Researcher: The target is the arsenical resistance operon trans-acting repressor ArsD, from Cedecea: MSRIEIYEAAGCCATSSVNVQRSDLQWNADLDWAKQNGIAIQRYNLAKNPASFINNPIVKNVLNDVGSGALPVVLVDGVLAMSGTRPARADLARWANVPFTQDWEQHDAEPRCCTIPRQP

The starting binder is a nanobody, numbered sequentially along its chain: QVQLQESGGGLVQAGGSLRLSCAASGNTSDIFVMGWYRQAPGKEREFVAAIFSFGLTIYADSVKGRFTISRDNAKNTVYLQMNSLKPEDTAVYYCASDLGAYWGQGTQVTVSS

Predicted complex (target, then binder):
Amino acid sequence: MSRIEIYEAAGCCATSSVNVQRSDLQWNADLDWAKQNGIAIQRYNLAKNPASFINNPIVKNVLNDVGSGALPVVLVDGVLAMSGTRPARADLARWANVPFTQDWEQHDAEPRCCTIPRQP
Amino acid sequence: QVQLQESGGGLVQAGGSLRLSCAASGNTSDIFVMGWYRQAPGKEREFVAAIFSFGLTIYADSVKGRFTISRDNAKNTVYLQMNSLKPEDTAVYYCASDLGAYWGQGTQVTVSS
């Protein structure tokens, strides 16, 4: 199982639920989904875990190059996989090599001819 | 390779203000975060505030709303504006780079009642 590490901004995770935005609710749901599907994710918060950011040269360099807009930064097996955008469930599944049905994240345009998406 | 020099400490009455400065010299291009720690007599050194190279700031809960950290990149200098000072803020304040990779000599802040 690949090691997924997500480095996140300090923001609202230190506050009560009354300040949670809708995009944060979706993100929490995606992380809960990942946990339920056996996808292990290590999360680091800049306010609570600043040493983790300093001690990772990839994360440090991306933040120095791009600024706070680089957050969240996602590493897979220690290699930069994504920055500036929260991963979708399909991304998490792909990195962890976990089967994932695509009906969740994408509108199927239409199933054609019965053969297409069922073939691994 | 990085030298840190604090200034601006002194004696102030409770409720007053002070502004600390920390000038960095040497190989400063590699500094990711600069910040302030303090140590009162008989206590452990504690985190006060930090500012990252990309501008984000973090504060200890005990100083939020009273202290403000800022940076002048042209001067490689970090400032700590301390308002509404209390006697419990009395300490030696240390500037640090990268959470303690380099330390300054410290500057005394004394808040009298």
């Amino acid at each position: 199982m690949s090691r997924i590490e997500i480095y996140e901004a300090a923001g609202c995770c230190a506050t009560s639920s009354v300040n949670v935005q809708r995009s944060d609710l979706q993100w929490n749901a995606d992380l809960d989904w990942a946990k339920q599907n056996g996808i292990a994710i290590q999360r680091y918060n800049l306010a609570k875990n600043p040493a983790s950011f300093i001690n990772n040269p990839i994360v440090k360099n991306v933040l120095n190059d791009v600024g706070s807009g680089a957050l969240p930064v996602v590493l897979v097996d220690g290699v930069l996989a994504m920055s500036g955008t929260r991963p979708a469930r399909a991304d998490l599944a792909r990195w962890a090599n976990v089967p994932f049905t695509q009906d969740w994240e994408q509108h199927d345009a239409e199933p054609r001819c019965c053969t297409i998406p069922r073939q691994p | 390779q990085v030298q840190l020099q604090e200034s601006g400490g002194g004696l102030v009455q409770a409720g007053g203000s002070l502004r600390l400065s920390c000038a960095a010299s040497g190989n400063t291009s590699d500094i990711f975060v600069m910040g302030w720690y303090r140590q009162a007599p008989g206590k452990e050194r504690e985190f006060v505030a930090a500012i990252f190279s990309f501008g984000l700031t973090i504060y200890a809960d005990s100083v939020k709303g009273r202290f403000t950290i800022s940076r002048d990149n042209a001067k490689n200098t970090v400032y700590l504006q301390m308002n509404s000072l209390k006697p419990e803020d009395t300490a030696v304040y240390y500037c640090a780079s990268d959470l303690g990779a380099y330390w300054g000599q410290g500057t005394q802040v004394t808040v009298s009642s």

Where do they meet?

Modeller: At a largely hydrophobic patch of ArsD, with Pro50, Ala51, Phe53, Ile54, Lys60, Leu63, Asn64 and Ser68 in helices and Leu46, Ala47 and Gly67 in loops. The nanobody approaches with Phe32 and Val33 from CDR1, Phe52, Ser53, Phe54, Leu56 and Ile58 from CDR2, and Leu99 from CDR3. All structures and binding effects here are computed, with none measured at the bench.

Researcher: How does the candidate with V33Y and I58V compare with the start?

Modeller: It is predicted to bind worse. The binder's Val33 originally touches the target's Ile54, while Ile58 lies against Ala47 and Pro50. Tyrosine may crowd the first spot, or valine may fall short at the second. The candidate has no reliable placement, so its new contacts are unknown.

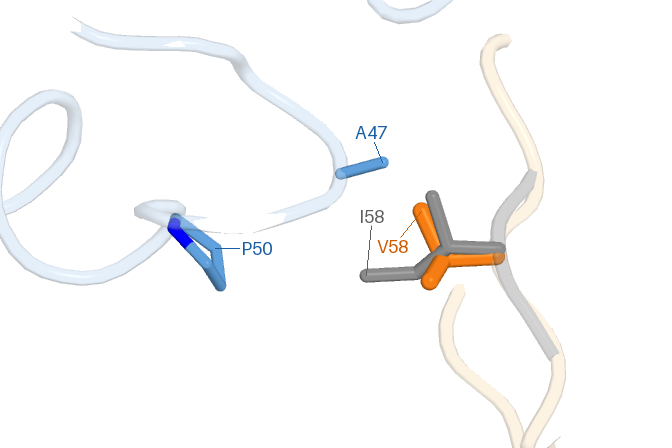
I58V laid onto the earlier design's pose near target Ala47 and Pro50, with the old side chain gray, the new one orange and target residues blue. These views use one predicted model apiece and draw its polar contacts as dashes; the text goes by what most predictions agree on, which may be fewer bonds.

Researcher: What about V33I with L99H?

Modeller: The pair is predicted to be deleterious. Isoleucine adds a carbon beside the target's Ile54, and histidine puts a polar ring where Leu99 meets the target's Pro50, Ala51 and Ile54. That nonpolar surface probably suits histidine poorly, but the pose is uncertain and the substitutions cannot be separated.

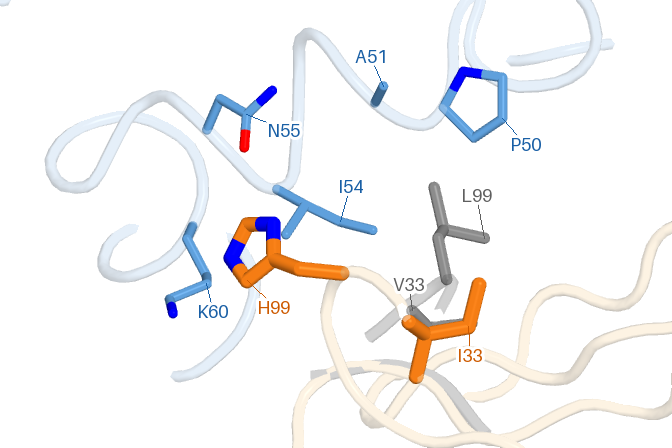
L99H and V33I overlaid on the earlier pose, with target Pro50, Ala51, Ile54, Asn55 and Lys60.

Researcher: And F54V together with D98W?

Modeller: Predicted binding is worse, with no dependable pose. The binder's Phe54 spans the target's Leu46, Leu63, Gly67 and Ser68, a stretch valine probably cannot cover. Asp98 only grazes the target's Ile54, and tryptophan there removes a charge while adding considerable bulk. Either could be responsible.

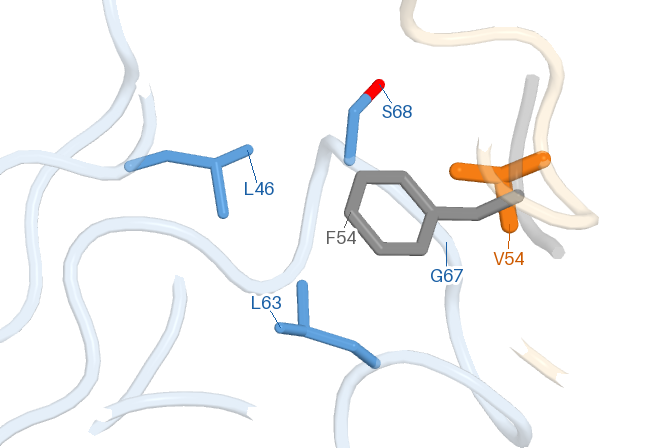
F54V superimposed on the earlier pose, beside target Leu46, Leu63, Gly67 and Ser68.

Researcher: Suppose the only substitution is F54W.

Modeller: That is predicted to be deleterious. Tryptophan keeps the aromatic character, yet no convincing arrangement emerges. I infer that the space between the target's Leu46, Leu63, Gly67 and Ser68 fits a single ring better than a fused pair.

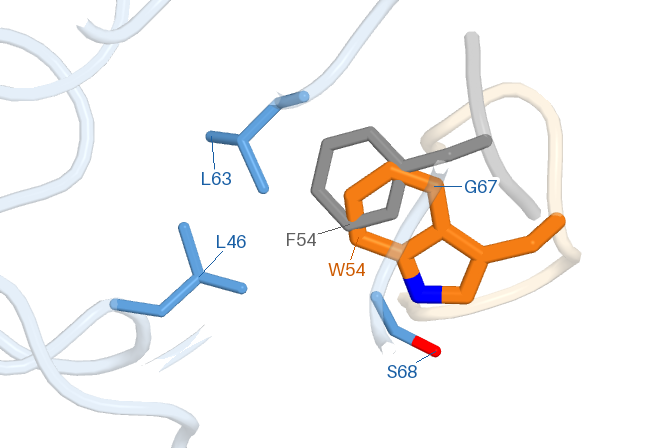
F54W with target Leu46, Leu63, Gly67 and Ser68.

Researcher: What happens with F52I and L99H?

Modeller: This candidate is predicted to bind far worse. It gives up the Phe52 ring that rests against the target's Leu46 and again brings histidine to the Pro50 patch. The drop exceeds that of the earlier histidine candidate, hinting that the ring matters, though the accompanying substitutions differ and the new contacts are unresolved.

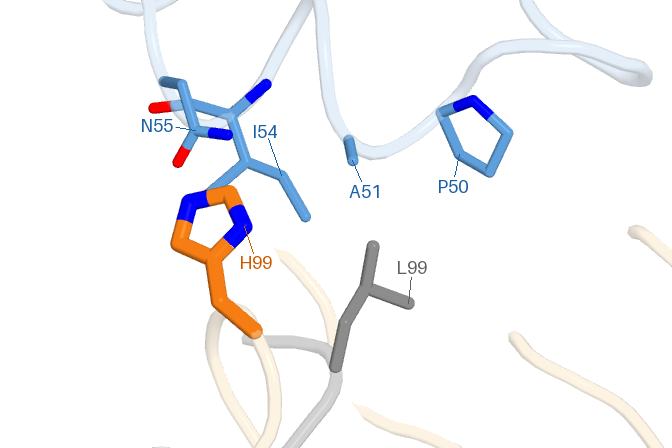
L99H placed on the earlier pose, near target Pro50, Ala51, Ile54 and Asn55.

Researcher: How does F32M fare with I58V?

Modeller: Together they are predicted to be deleterious. The binder's Phe32 nestles among the target's Ile54, Lys60, Leu63 and Asn64. Methionine is hydrophobic too, but its flexibility may make it harder to seat, while valine shortens the reach toward Ala47 and Pro50. Without a trustworthy pose, both explanations are tentative.

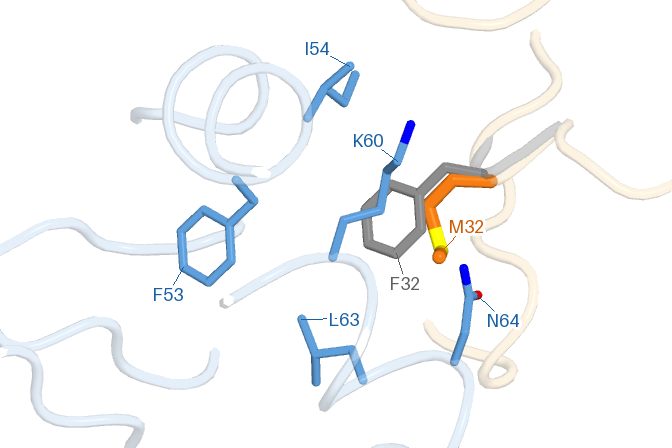
F32M overlaid on the earlier pose, among target Phe53, Ile54, Lys60, Leu63 and Asn64.

Researcher: What does L99R do alone?

Modeller: It is predicted to make binding worse, and the complex is poorly defined. Arginine brings a long, positively charged side chain to the target's Pro50, Ala51 and Ile54. Those side chains cannot compensate for a buried charge, which plausibly explains the preference for leucine.

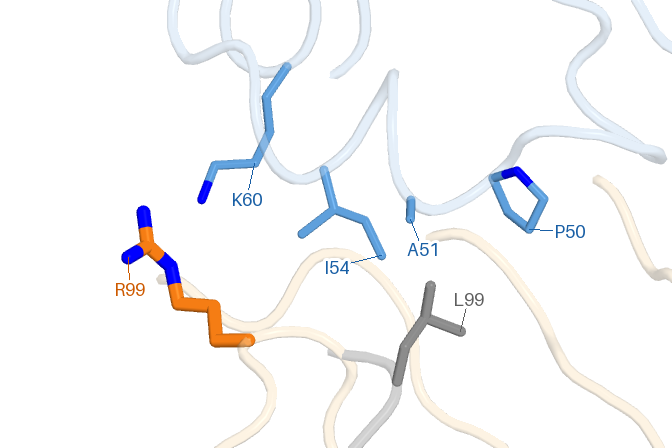
L99R set on the earlier pose, with target Pro50, Ala51, Ile54 and Lys60.

Researcher: And F32T?

Modeller: The predicted effect is deleterious. Threonine is short and partly polar, so it probably leaves much of Phe32's space beside the target's Ile54, Lys60 and Leu63 unfilled. Its actual contacts cannot be established.

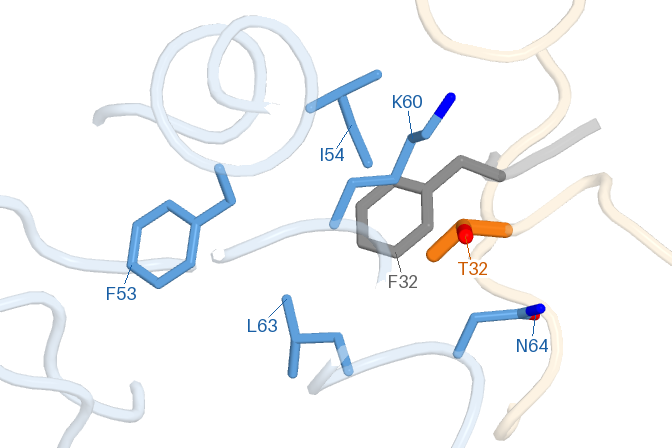
F32T beside target Phe53, Ile54, Lys60, Leu63 and Asn64.

Researcher: What comes of F54G?

Modeller: The nanobody is predicted to bind worse and has no settled position. Glycine removes the whole side chain that bridges the target's Leu46 and Leu63, and may loosen CDR2. Alongside the tryptophan result, this suggests a spot with a preferred size.

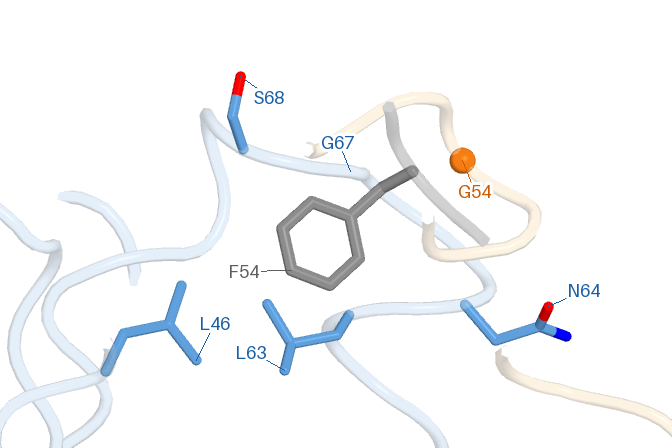
F54G with target Leu46, Leu63, Asn64, Gly67 and Ser68.

Researcher: How about F32M with L99P?

Modeller: That combination is predicted to be deleterious. Methionine again replaces the ring near the target's Leu63. Proline restricts the CDR3 backbone and is unlikely to reach Pro50, Ala51 and Ile54 as leucine does. The docking is too uncertain to show which change matters more.

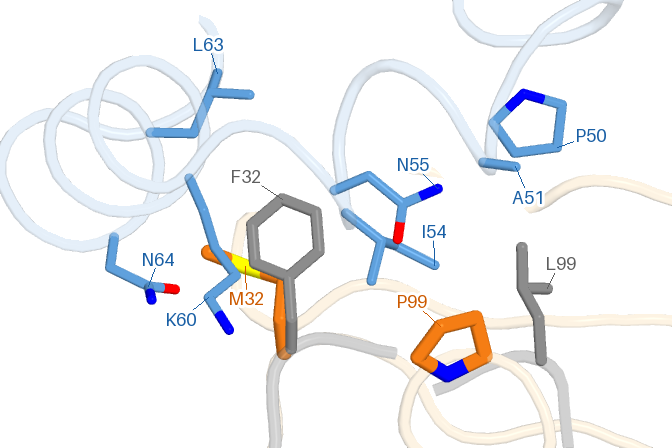
F32M and L99P laid onto the earlier pose, near target Pro50, Ala51, Ile54, Lys60, Leu63 and Asn64.

Researcher: What is the outcome for L99F?

Modeller: Worse binding is predicted, without a credible pose. Phenylalanine preserves the hydrophobic character, so that property alone seems insufficient. Leucine's compact, branched end may fit the target's Pro50, Ala51 and Ile54 better than a flat ring.

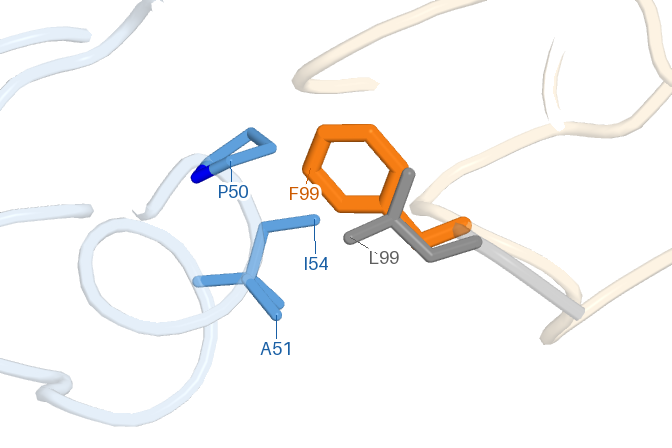
L99F next to target Pro50, Ala51 and Ile54.

Researcher: And its neighbour, with D98L?

Modeller: This is predicted to be deleterious. Asp98 only brushes the target's Ile54, so its contacts do not explain the loss, and those of leucine are undetermined. The carboxylate may support the loop's shape or complement a nearby positive charge.

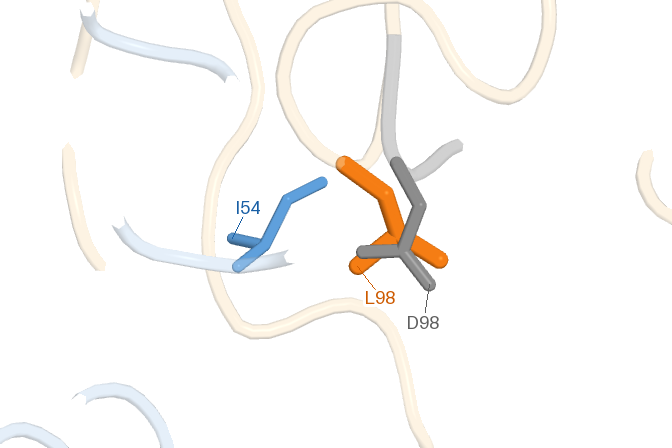
D98L beside target Ile54.

Researcher: What follows from S53I with I58V?

Modeller: The candidate is predicted to bind worse. The binder's Ser53 hydrogen bonds to the target's Asn64, which an isoleucine side chain cannot do, and Val58 offers less surface to Ala47 and Pro50. No firm pose shows the consequences. I58V recurs in unfavorable pairs, but its own effect remains unknown.

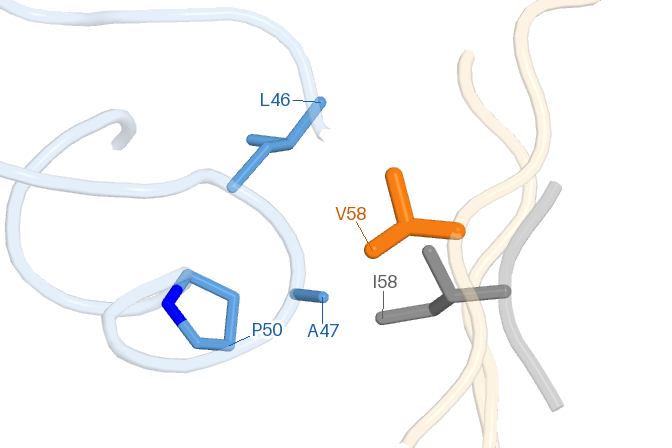
I58V with target Leu46, Ala47 and Pro50.

Researcher: What about F52G and F54Y?

Modeller: They are predicted to be strongly deleterious, leaving the binding mode unclear. Both original rings touch the target's Leu46. Glycine removes one, and tyrosine adds a hydroxyl to the other, near Leu63, Gly67 and Ser68. Losing a ring is the more drastic chemical change, but the blame cannot be divided. The running best is still the starting design.

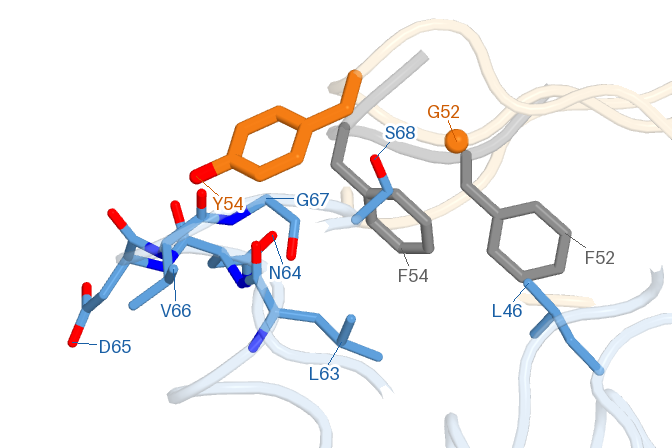
F54Y and F52G superimposed on the earlier pose, with target Leu46, Leu63, Asn64, Gly67 and Ser68.

Researcher: How does F32L fare with L56F?

Modeller: It is predicted to bind better and becomes the running best. The binder's Leu32 keeps contact with the target's Lys60, Leu63 and Asn64 but lets go of Ile54. Phe56 retains the Leu46 contact and extends to Ala10 and Ala47.

Elsewhere, the backbone of the binder's Asp30 gains hydrogen bonds to Lys60 and Asn64, and Asp98 settles against the target's Ile54. Ser53 loses its bond to Asn64, and Ile58 its contact with Ala47. A smaller residue 32 may let CDR1 approach more closely, although neither substitution can be credited alone.

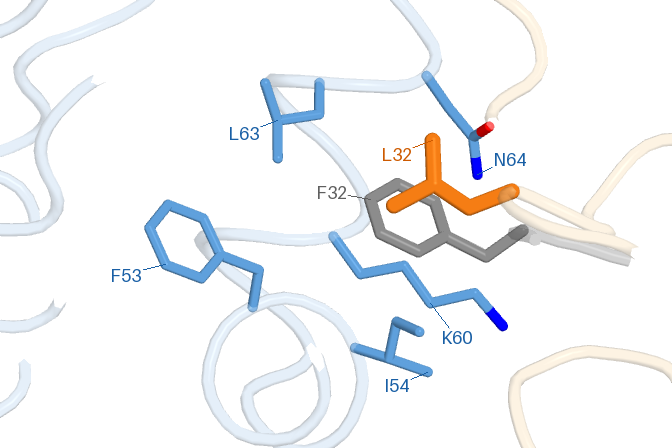
F32L among target Phe53, Ile54, Lys60, Leu63 and Asn64.

Researcher: On that background, what do V33L and F56E do?

Modeller: The pair is predicted to be beneficial, and both carry forward into the running best. The binder's Leu33 touches the target's Ile54 as valine did, perhaps more snugly with its longer reach. Glu56 still meets Leu46 but gives up Ala10 and Ala47. Its methylenes could lie against the leucine while the charge faces water. The contacts alone do not account for the gain, but a ring at 56 appears dispensable.

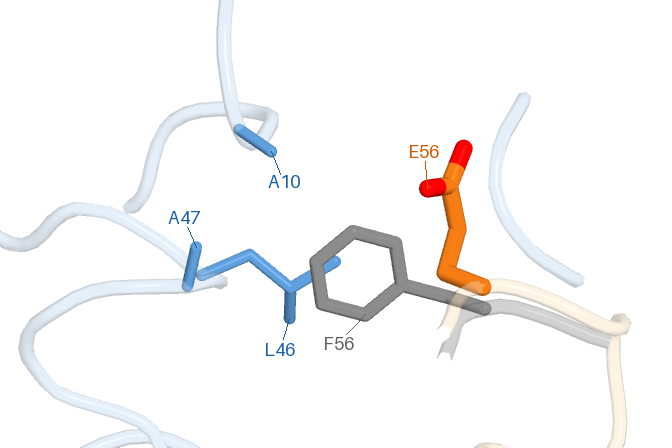
F56E near target Ala10, Leu46 and Ala47.

Researcher: What does F52Y do to that design?

Modeller: With it, the nanobody is predicted to bind better, so it joins the running best. The ring stays against the target's Leu46, and Tyr52 adds a hydrogen bond to that residue's backbone. As this is the only substitution, the gain belongs to it, probably because the hydroxyl finds a partner without sacrificing hydrophobic contact.

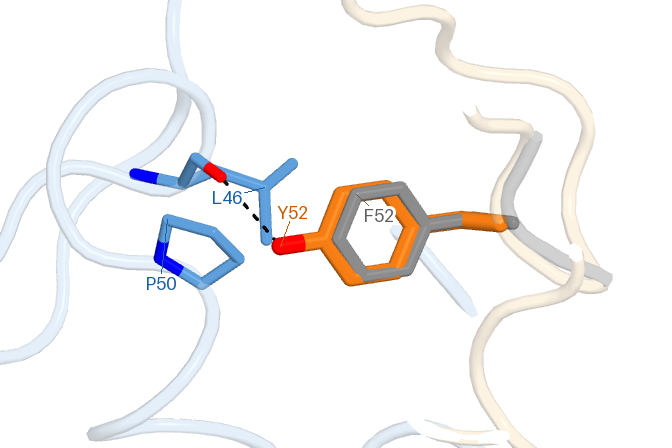
F52Y with target Leu46 and Pro50.

Researcher: And Y52L with L99W?

Modeller: Far worse binding is predicted, and the placement becomes unreliable. Leu52 has neither the ring nor the hydroxyl that engaged the target's Leu46, while tryptophan may overfill the spot by Pro50, Ala51 and Ile54. Every candidate lacking an aromatic residue 52 drops sharply, though each also carries another substitution.

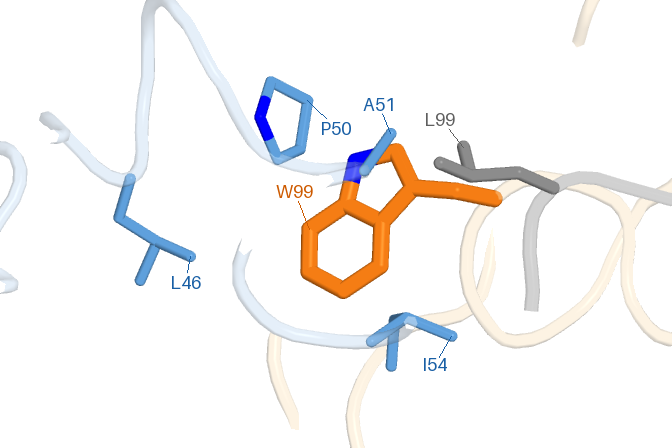
L99W overlaid on the earlier pose, with target Leu46, Pro50, Ala51 and Ile54.

Researcher: Which design is best overall?

Modeller: The one carrying F32L, V33L, F52Y and L56E relative to the start. It is predicted to bind far better than the original, with a confidently modelled interface: QVQLQESGGGLVQAGGSLRLSCAASGNTSDILLMGWYRQAPGKEREFVAAIYSFGETIYADSVKGRFTISRDNAKNTVYLQMNSLKPEDTAVYYCASDLGAYWGQGTQVTVSS

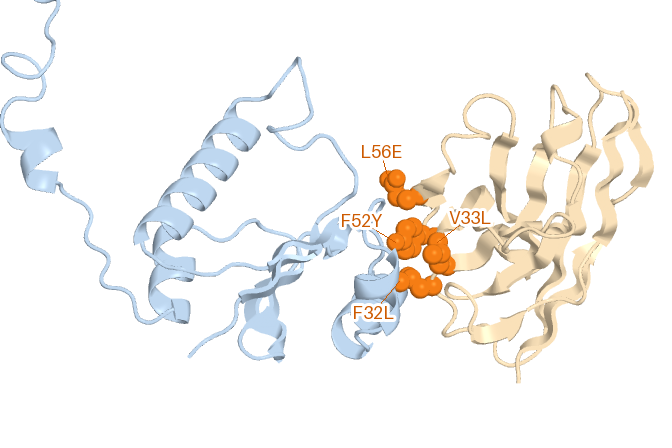
The whole final complex, with the target pale blue, the binder pale orange and side chains that differ from the start as orange spheres.

Researcher: What does this target want from a binder?

Modeller: The predictions favor a closely fitted hydrophobic core with polar anchors around it. In CDR2, that means tyrosine at 52 for both the side chain and backbone of the target's Leu46, and phenylalanine at 54 to span Leu46, Leu63, Gly67 and Ser68. Ile58 covers Ala47 and Pro50, while position 56 accommodates glutamate.

In the final model's CDR1, Leu32 meets the target's Ile54, Lys60 and Leu63, Leu33 also touches Ile54, and the Asp30 backbone hydrogen bonds to Lys60 and Asn64. In CDR3, leucine at 99 fits Pro50, Ala51 and Ile54. Asp98 lies against Ile54 and forms a salt bridge with Lys60, a plausible reason to keep it acidic.

The predictions disfavor glycine or tryptophan at binder position 54, threonine at 32, leucine at 98, and arginine or phenylalanine at 99. On the weaker evidence of paired substitutions, they also argue against shortening Ile58 or removing the ring at 52.